Biochemist: The target is primosomal replication protein N from Motilimonas. Where does the minibinder sit on it?

Target: MTENCLLLTGELINAPKLSKSPAGVVHCKFKLKHESRQTEAKYTRQCFCIMPVVVTGDIASQITEQIDKGSNIKVSGFLTSHKTQSGHGELVLHAQYIEKLF

Starting binder: YDEEDFDNYIWFSGSATVKGKRGREGTLFMQTAVPKSSSEEAIAEVARSFASRFLEALRELARRVNQ

Modelled complex:
Amino acid sequence: MTENCLLLTGELINAPKLSKSPAGVVHCKFKLKHESRQTEAKYTRQCFCIMPVVVTGDIASQITEQIDKGSNIKVSGFLTSHKTQSGHGELVLHAQYIEKLF
Amino acid sequence: YDEEDFDNYIWFSGSATVKGKRGREGTLFMQTAVPKSSSEEAIAEVARSFASRFLEALRELARRVNQ
């Protein structure tokens, strides 16, 4: 079993940042704020999260120019942990699908 | 996350902007990767699967834009 998929809708809380890794790979990074109400065991649960998202590769430049702070998007991709400067793991959504909704 | 292997992958990507008749607009981006070391059969399967998913997503986007 190799399934790893997260689908999330939300709003960008900062302008997307384009950067290049030491290996020369281009990245677009931003944070996606999600708020919703979900049913859990017949009860309503308020949900809130801020998900770090990265778009990797040559298309990252195109995405950086097409979305901005306040954009509402649907994203799906896979999750993996990245080490922070403190050495702790942080979950990041590697985007494979982005849809801008208007 | 190890980026040293980025050049060891074949990337499939697609993007589209769909404009509806009432000024509605939607934008779609999709991508996937497969190791260059994969068999030709595996690469072809990833390509076919990606194309099918992209077309399905594009049809859904077109419907929403024209609602």

Structural biologist: Its second strand pairs with the target's last strand, around Gln96 to Lys100, beside a target helix bearing Ile59 and Ile63. Its N-terminal loop lies near target Val25 and Thr56. Every structure and effect here is a computational prediction, unconfirmed by experiment.

Biochemist: Taking that binder as the template, what does E25R/F29W do?

Structural biologist: Computed binding goes up, and this mutant becomes the template. On the pairing strand, Arg25 gains packing and a backbone hydrogen bond with target Phe102, which Glu25 only grazes. Trp29 keeps the phenylalanine's contacts with target Ile59, Ile63 and Ile98, adds Gln66 and Ile67, and hydrogen-bonds to Gln62. The larger ring plausibly fills this hydrophobic patch better, though either substitution could be responsible.

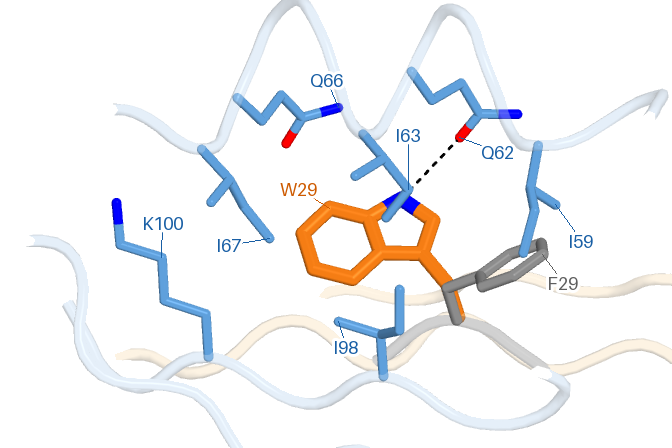
F29W near Ile59, Ile63 and Ile98, with the old side chain gray, the new one orange and target residues blue. Throughout, dashed lines are the polar contacts of just the one model drawn; the text goes by what most predictions agree on, which may be fewer bonds.

Biochemist: And E3K/A57S?

Structural biologist: Computed binding is essentially unchanged, so the template stays. Binder loop residue 3 trades target Ser21 for Ala23, and helix residue 57 only brushes target Tyr97 either way.

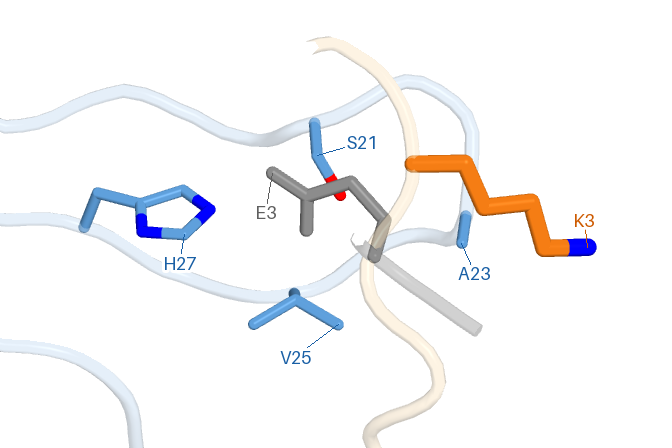
E3K beside target Ser21, Ala23 and His27.

Biochemist: What about R25Q/T27S?

Structural biologist: The calculation has no real preference, and the template stands. Gln25 loses the packing on target Phe102, but both positions keep their backbone hydrogen bonds, to Phe102 and Lys100, which may matter more.

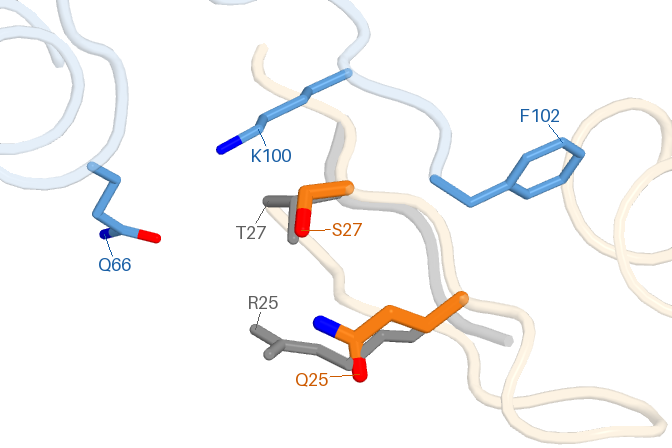
R25Q/T27S with target Lys100 and Phe102.

Biochemist: How does L28I/Q31V fare?

Structural biologist: It is favored by the calculation and becomes the template. Ile28 adds target Glu99 to the leucine's contact with Tyr97. Val31 gives up the glutamine's hydrogen bonds to the target backbone at Thr56 and Ala95, but packs against Ile59 and Gln96 and stays paired with Gln96. Both newcomers are beta-branched, which may suit the strand.

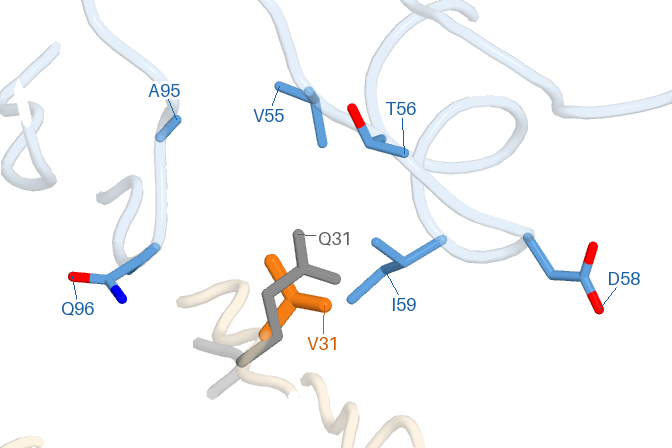
Q31V among target Thr56, Ile59, Ala95 and Gln96.

Biochemist: What happens with M30I/A57L?

Structural biologist: Computed binding goes down sharply. Binder Met30 rests on target Tyr97, whereas Ile30 hardly reaches it. Leu57 contacts that ring, as Ala57 now does. Lost methionine packing or crowding by leucine could explain the drop.

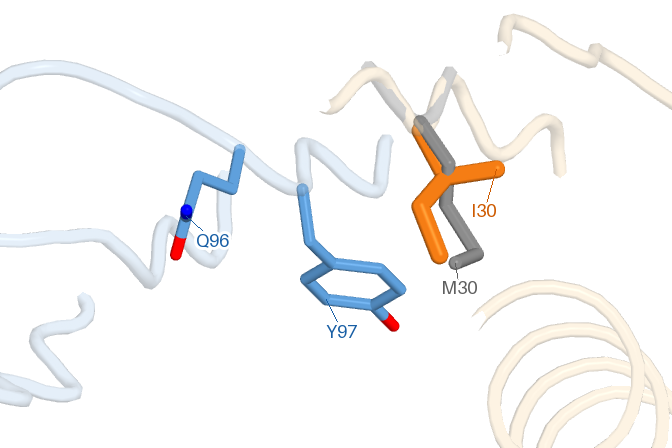
M30I next to target Gln96 and Tyr97.

Biochemist: And F6L/W29Y?

Structural biologist: The calculation disfavors it. In the binder's loop, Leu6 keeps target Val25 but loses Thr56 and Gly57. Tyr29 hydrogen-bonds to target Gln66 yet lets go of Ile67 and Lys100. Both side chains shrink, probably covering less surface.

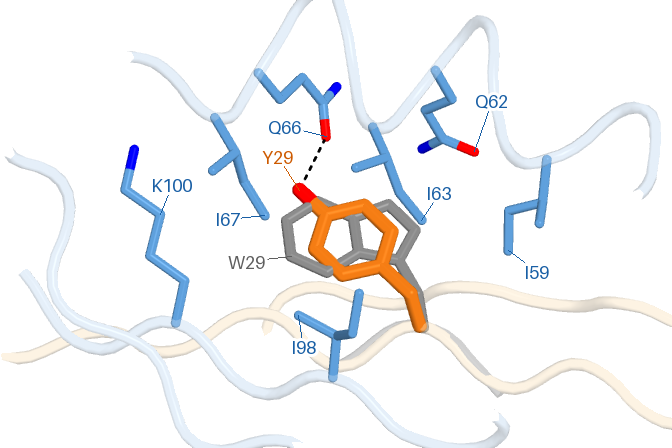
W29Y facing target Ile59, Ile63, Gln66 and Ile67.

Biochemist: What does S13N/R25E give?

Structural biologist: Computed binding goes down. Asn13, on the binder's first strand, touches target Ile59 as serine does. Glu25 keeps its backbone bond to target Phe102 but loses the packing. Gln25 loses that too without penalty, so the negative charge, near the end of the target chain, is a likelier suspect.

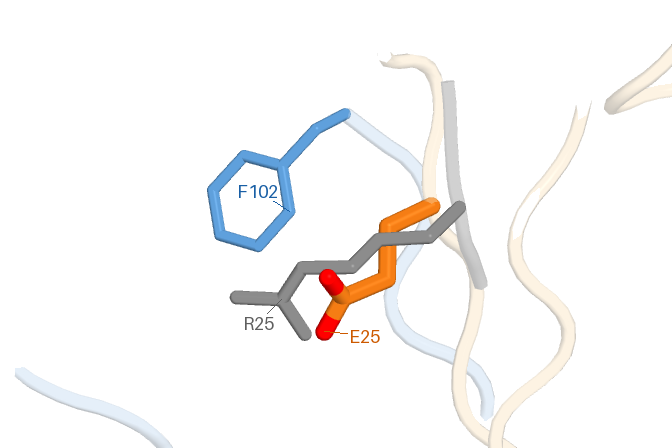
R25E beside target Phe102.

Biochemist: How about R25K/V31R?

Structural biologist: It is strongly disfavored by the calculation. Lys25 preserves the arginine's contacts. Arg31 hydrogen-bonds to the backbone of target Thr56 but stops packing on Ile59 and Gln96, and binder Trp11, Ser13 and Ser15 lose contacts. The long side chain may displace the neighboring strand.

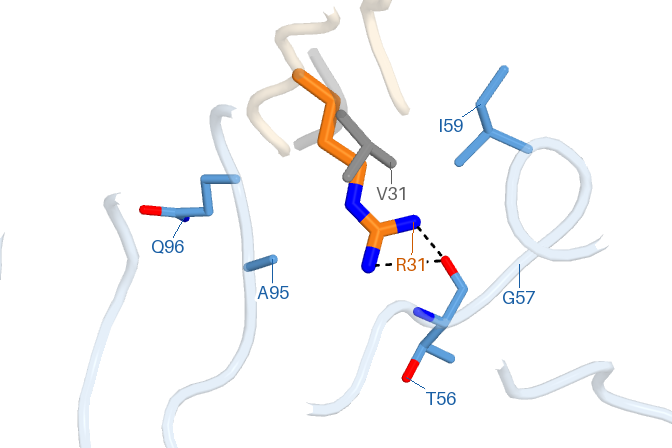
V31R near target Thr56, Ile59 and Gln96.

Biochemist: And R25E/W29F?

Structural biologist: Restoring these starting residues makes computed binding go down. Glu25 slips away from target Phe102, and Phe29 falls short of Ile67 and Lys100, consistent with the earlier gain from the opposite pair.

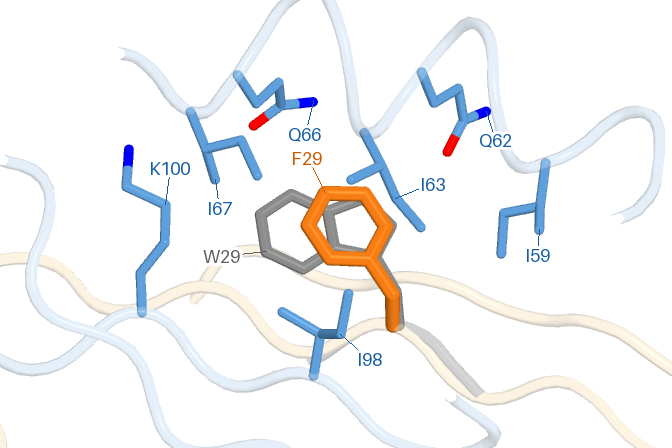
W29F with target Ile59, Ile63, Ile67 and Lys100.

Biochemist: What about S15R/I28V?

Structural biologist: This mutant is disfavored by the calculation. Arg15 keeps the serine's hydrogen bond to target Gln62 and adds packing, while Val28 still meets target Tyr97 and Glu99. Binder Ser13 loses target Ile59, but the contacts offer no clear explanation.

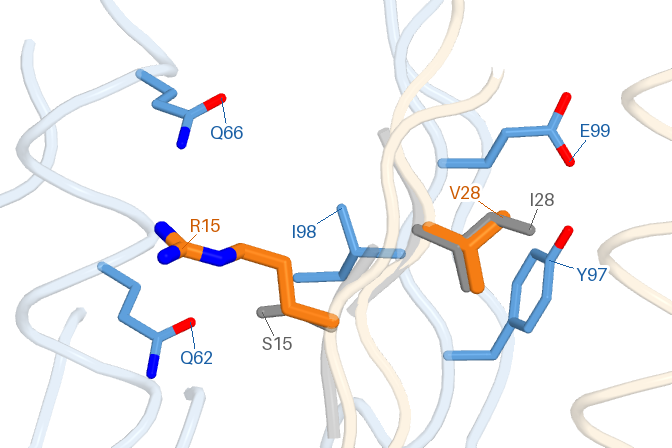
S15R/I28V with target Gln62, Tyr97 and Glu99.

Biochemist: How does M30V/V31Y do?

Structural biologist: Computed binding goes down a long way. Val30 still touches target Tyr97. Tyr31 adds target Val55 and Ala95, including a hydrogen bond to the latter's backbone, but binder Phe6 loses target Thr56 and binder Ser13 loses Ile59. The ring may gain its contacts at its neighbors' expense.

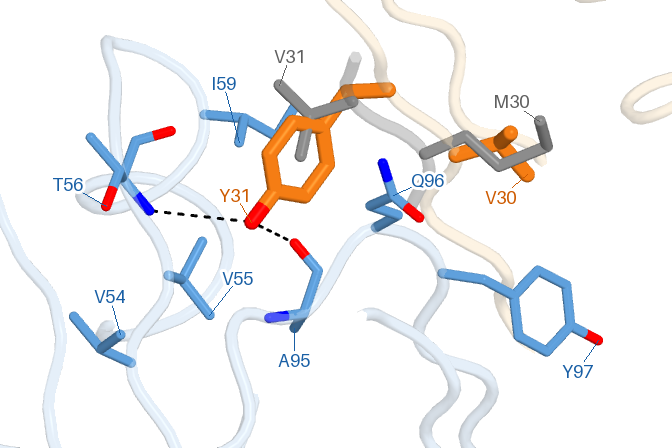
M30V/V31Y near target Val55, Ile59, Ala95 and Tyr97.

Biochemist: And F6Y/V31Y?

Structural biologist: The calculation strongly disfavors it. Tyr31 makes the same contacts, and binder Tyr6, Trp11 and Ser13 come away from target Thr56 or Ile59. With Met30 intact this time, suspicion falls on the shared Tyr31.

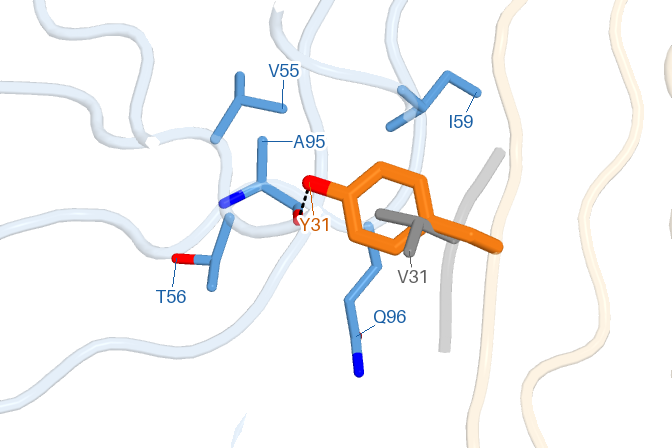
V31Y among target Val55, Thr56, Ile59 and Ala95.

Biochemist: What comes of E3F/F6Y/S13D/E60R?

Structural biologist: Computed binding goes up, making this the template. Phe3 replaces the glutamate's hydrogen bonds to target Ser21 and His27 with packing on His27, Val54 and Thr56, and binder Tyr1 gains Val54. Tyr6 holds target Val25 and Thr56 but not Gly57, while Asp13 stays against Ile59. On the binder helix, where Glu60 has no steady contact, Arg60 hydrogen-bonds to target Tyr97 despite the like charge of nearby Lys74. The aromatic packing and new bond may both help, but neither is isolated.

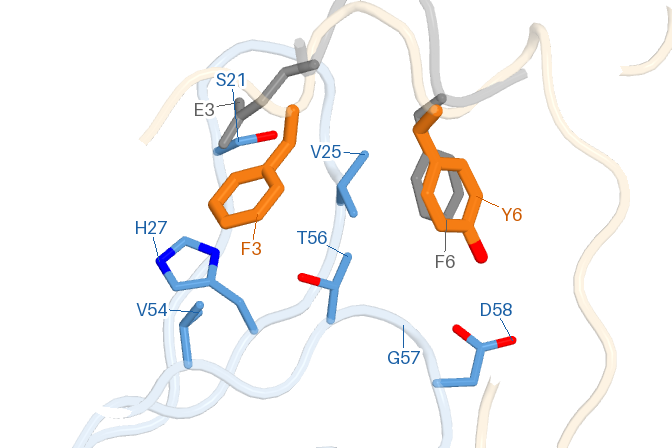
E3F/F6Y against target Val25, His27, Val54 and Thr56.

Biochemist: What about D7R/N8R?

Structural biologist: Computed binding stays level, and the template is retained. Neither loop position has a lasting target contact before or after, which probably explains the tolerance for added charge.

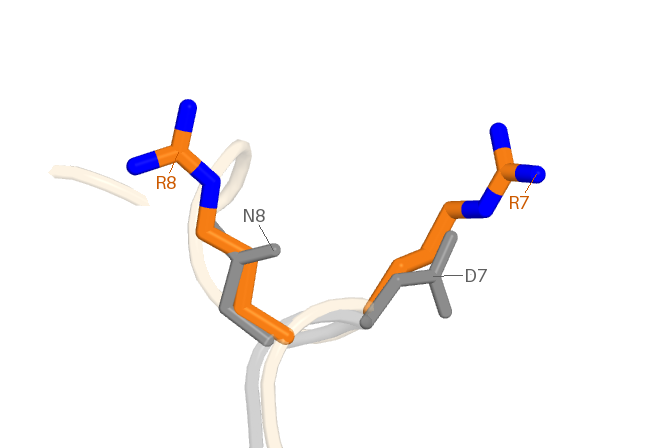
D7R/N8R, with no target residue close enough to be drawn.

Biochemist: And Y6Q/V31S/A57L/R64V?

Structural biologist: It is heavily disfavored by the calculation. Gln6 loses target Thr56, Ser31 no longer packs on Gln96, and Leu57 remains on Tyr97. On the binder helix, Val64 keeps target Leu101 and avoids the like charge of Lys74, but forfeits the arginine's salt bridge to Glu99. Any of these substitutions could contribute.

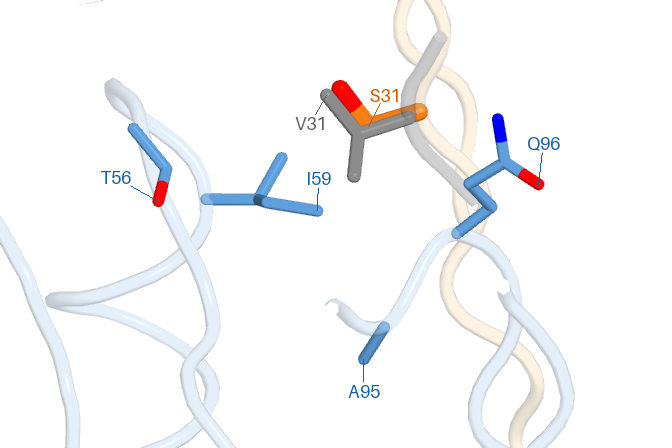
V31S near target Ile59 and Gln96.

Biochemist: How does R25K/V31P fare?

Structural biologist: Computed binding goes down steeply. Lys25 again mimics arginine. Pro31 still packs on target Ile59 and Gln96, but proline has no amide hydrogen, and the backbone bond to Gln96 disappears. Broken strand pairing is the likely cause.

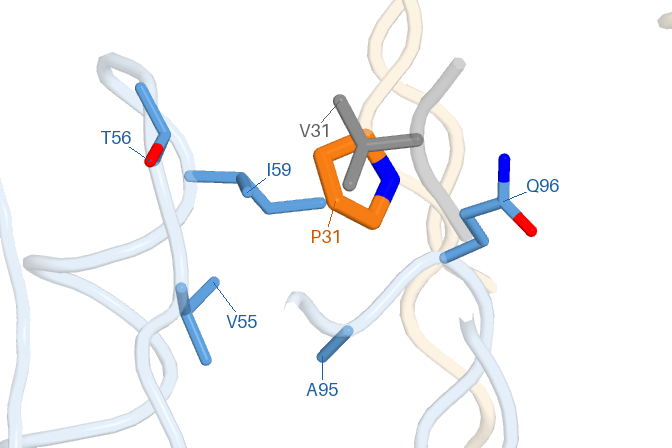
V31P beside target Ile59, Ala95 and Gln96.

Biochemist: What does M30N/V31H do?

Structural biologist: The calculation disfavors it by a wide margin. Both positions keep their target partners, although binder Trp11 loses target Thr56 and binder Trp29 loses Ile67. These more polar side chains may fit poorly, but the contacts explain little of so large a drop.

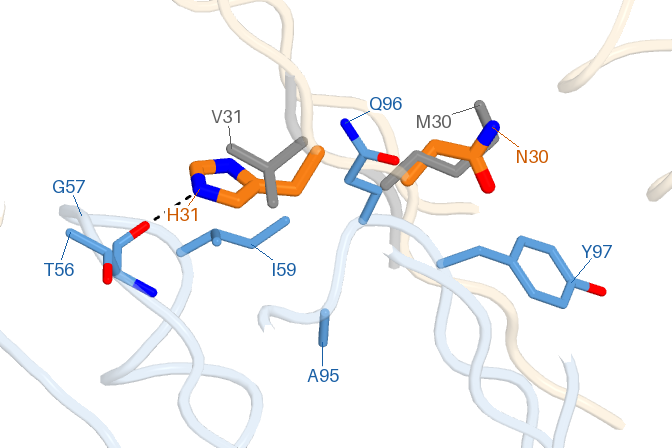
M30N/V31H with target Ile59, Gln96 and Tyr97.

Biochemist: And D13Y/T32I?

Structural biologist: Computed binding goes down. Tyr13 only skims target Asp58 and Ile59, losing the aspartate's packing, perhaps because the ring cannot fit there. Binder residue 32 scarcely touches target Gln96 in either form.

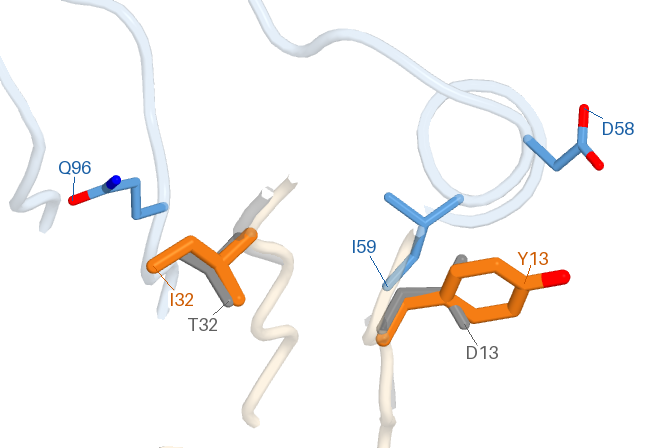
D13Y/T32I near target Asp58, Ile59 and Gln96.

Biochemist: Which design comes out best overall?

Structural biologist: The template carrying E3F/F6Y/S13D/E25R/L28I/F29W/Q31V/E60R. Its computed binding is far above the starting binder's, and its interface is predicted with confidence.

Final binder: YDFEDYDNYIWFDGSATVKGKRGRRGTIWMVTAVPKSSSEEAIAEVARSFASRFLEALRRLARRVNQ

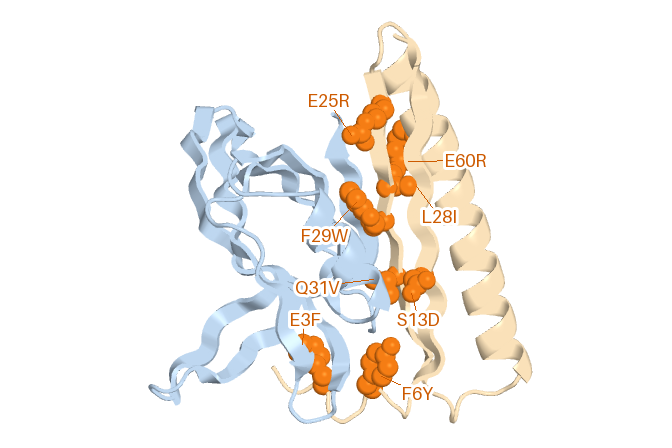
The final complex, with the target pale blue, the binder pale orange and side chains that differ from the start as orange spheres.

Biochemist: So what does this target want from a binder?

Structural biologist: The predictions favor a strand whose backbone pairs with target Gln96, Ile98, Lys100 and Phe102, through binder positions 31, 29, 27 and 25. Along it they favor tryptophan at 29 over target Ile59, Ile63 and Ile67, a compact valine at 31, isoleucine at 28 and methionine at 30 against target Tyr97, and arginine or glutamine at 25.

Around that strand, the best design lays aromatic residues 1, 3 and 6 over the target surface around Val25, Val54 and Thr56, keeps binder 13, 15 and 57 small, and uses binder Arg60 and Arg64 to reach target Tyr97 and Glu99. Binder positions 7 and 8 appear tolerant.

Because the substitutions come in groups, these preferences are inferences. The clearest warning is binder position 31, where mutants carrying bulky residues, serine or proline are all strongly disfavored. The predictions also argue against replacing binder Met30, a smaller ring at 29, glutamate at 25 and leucine at 57.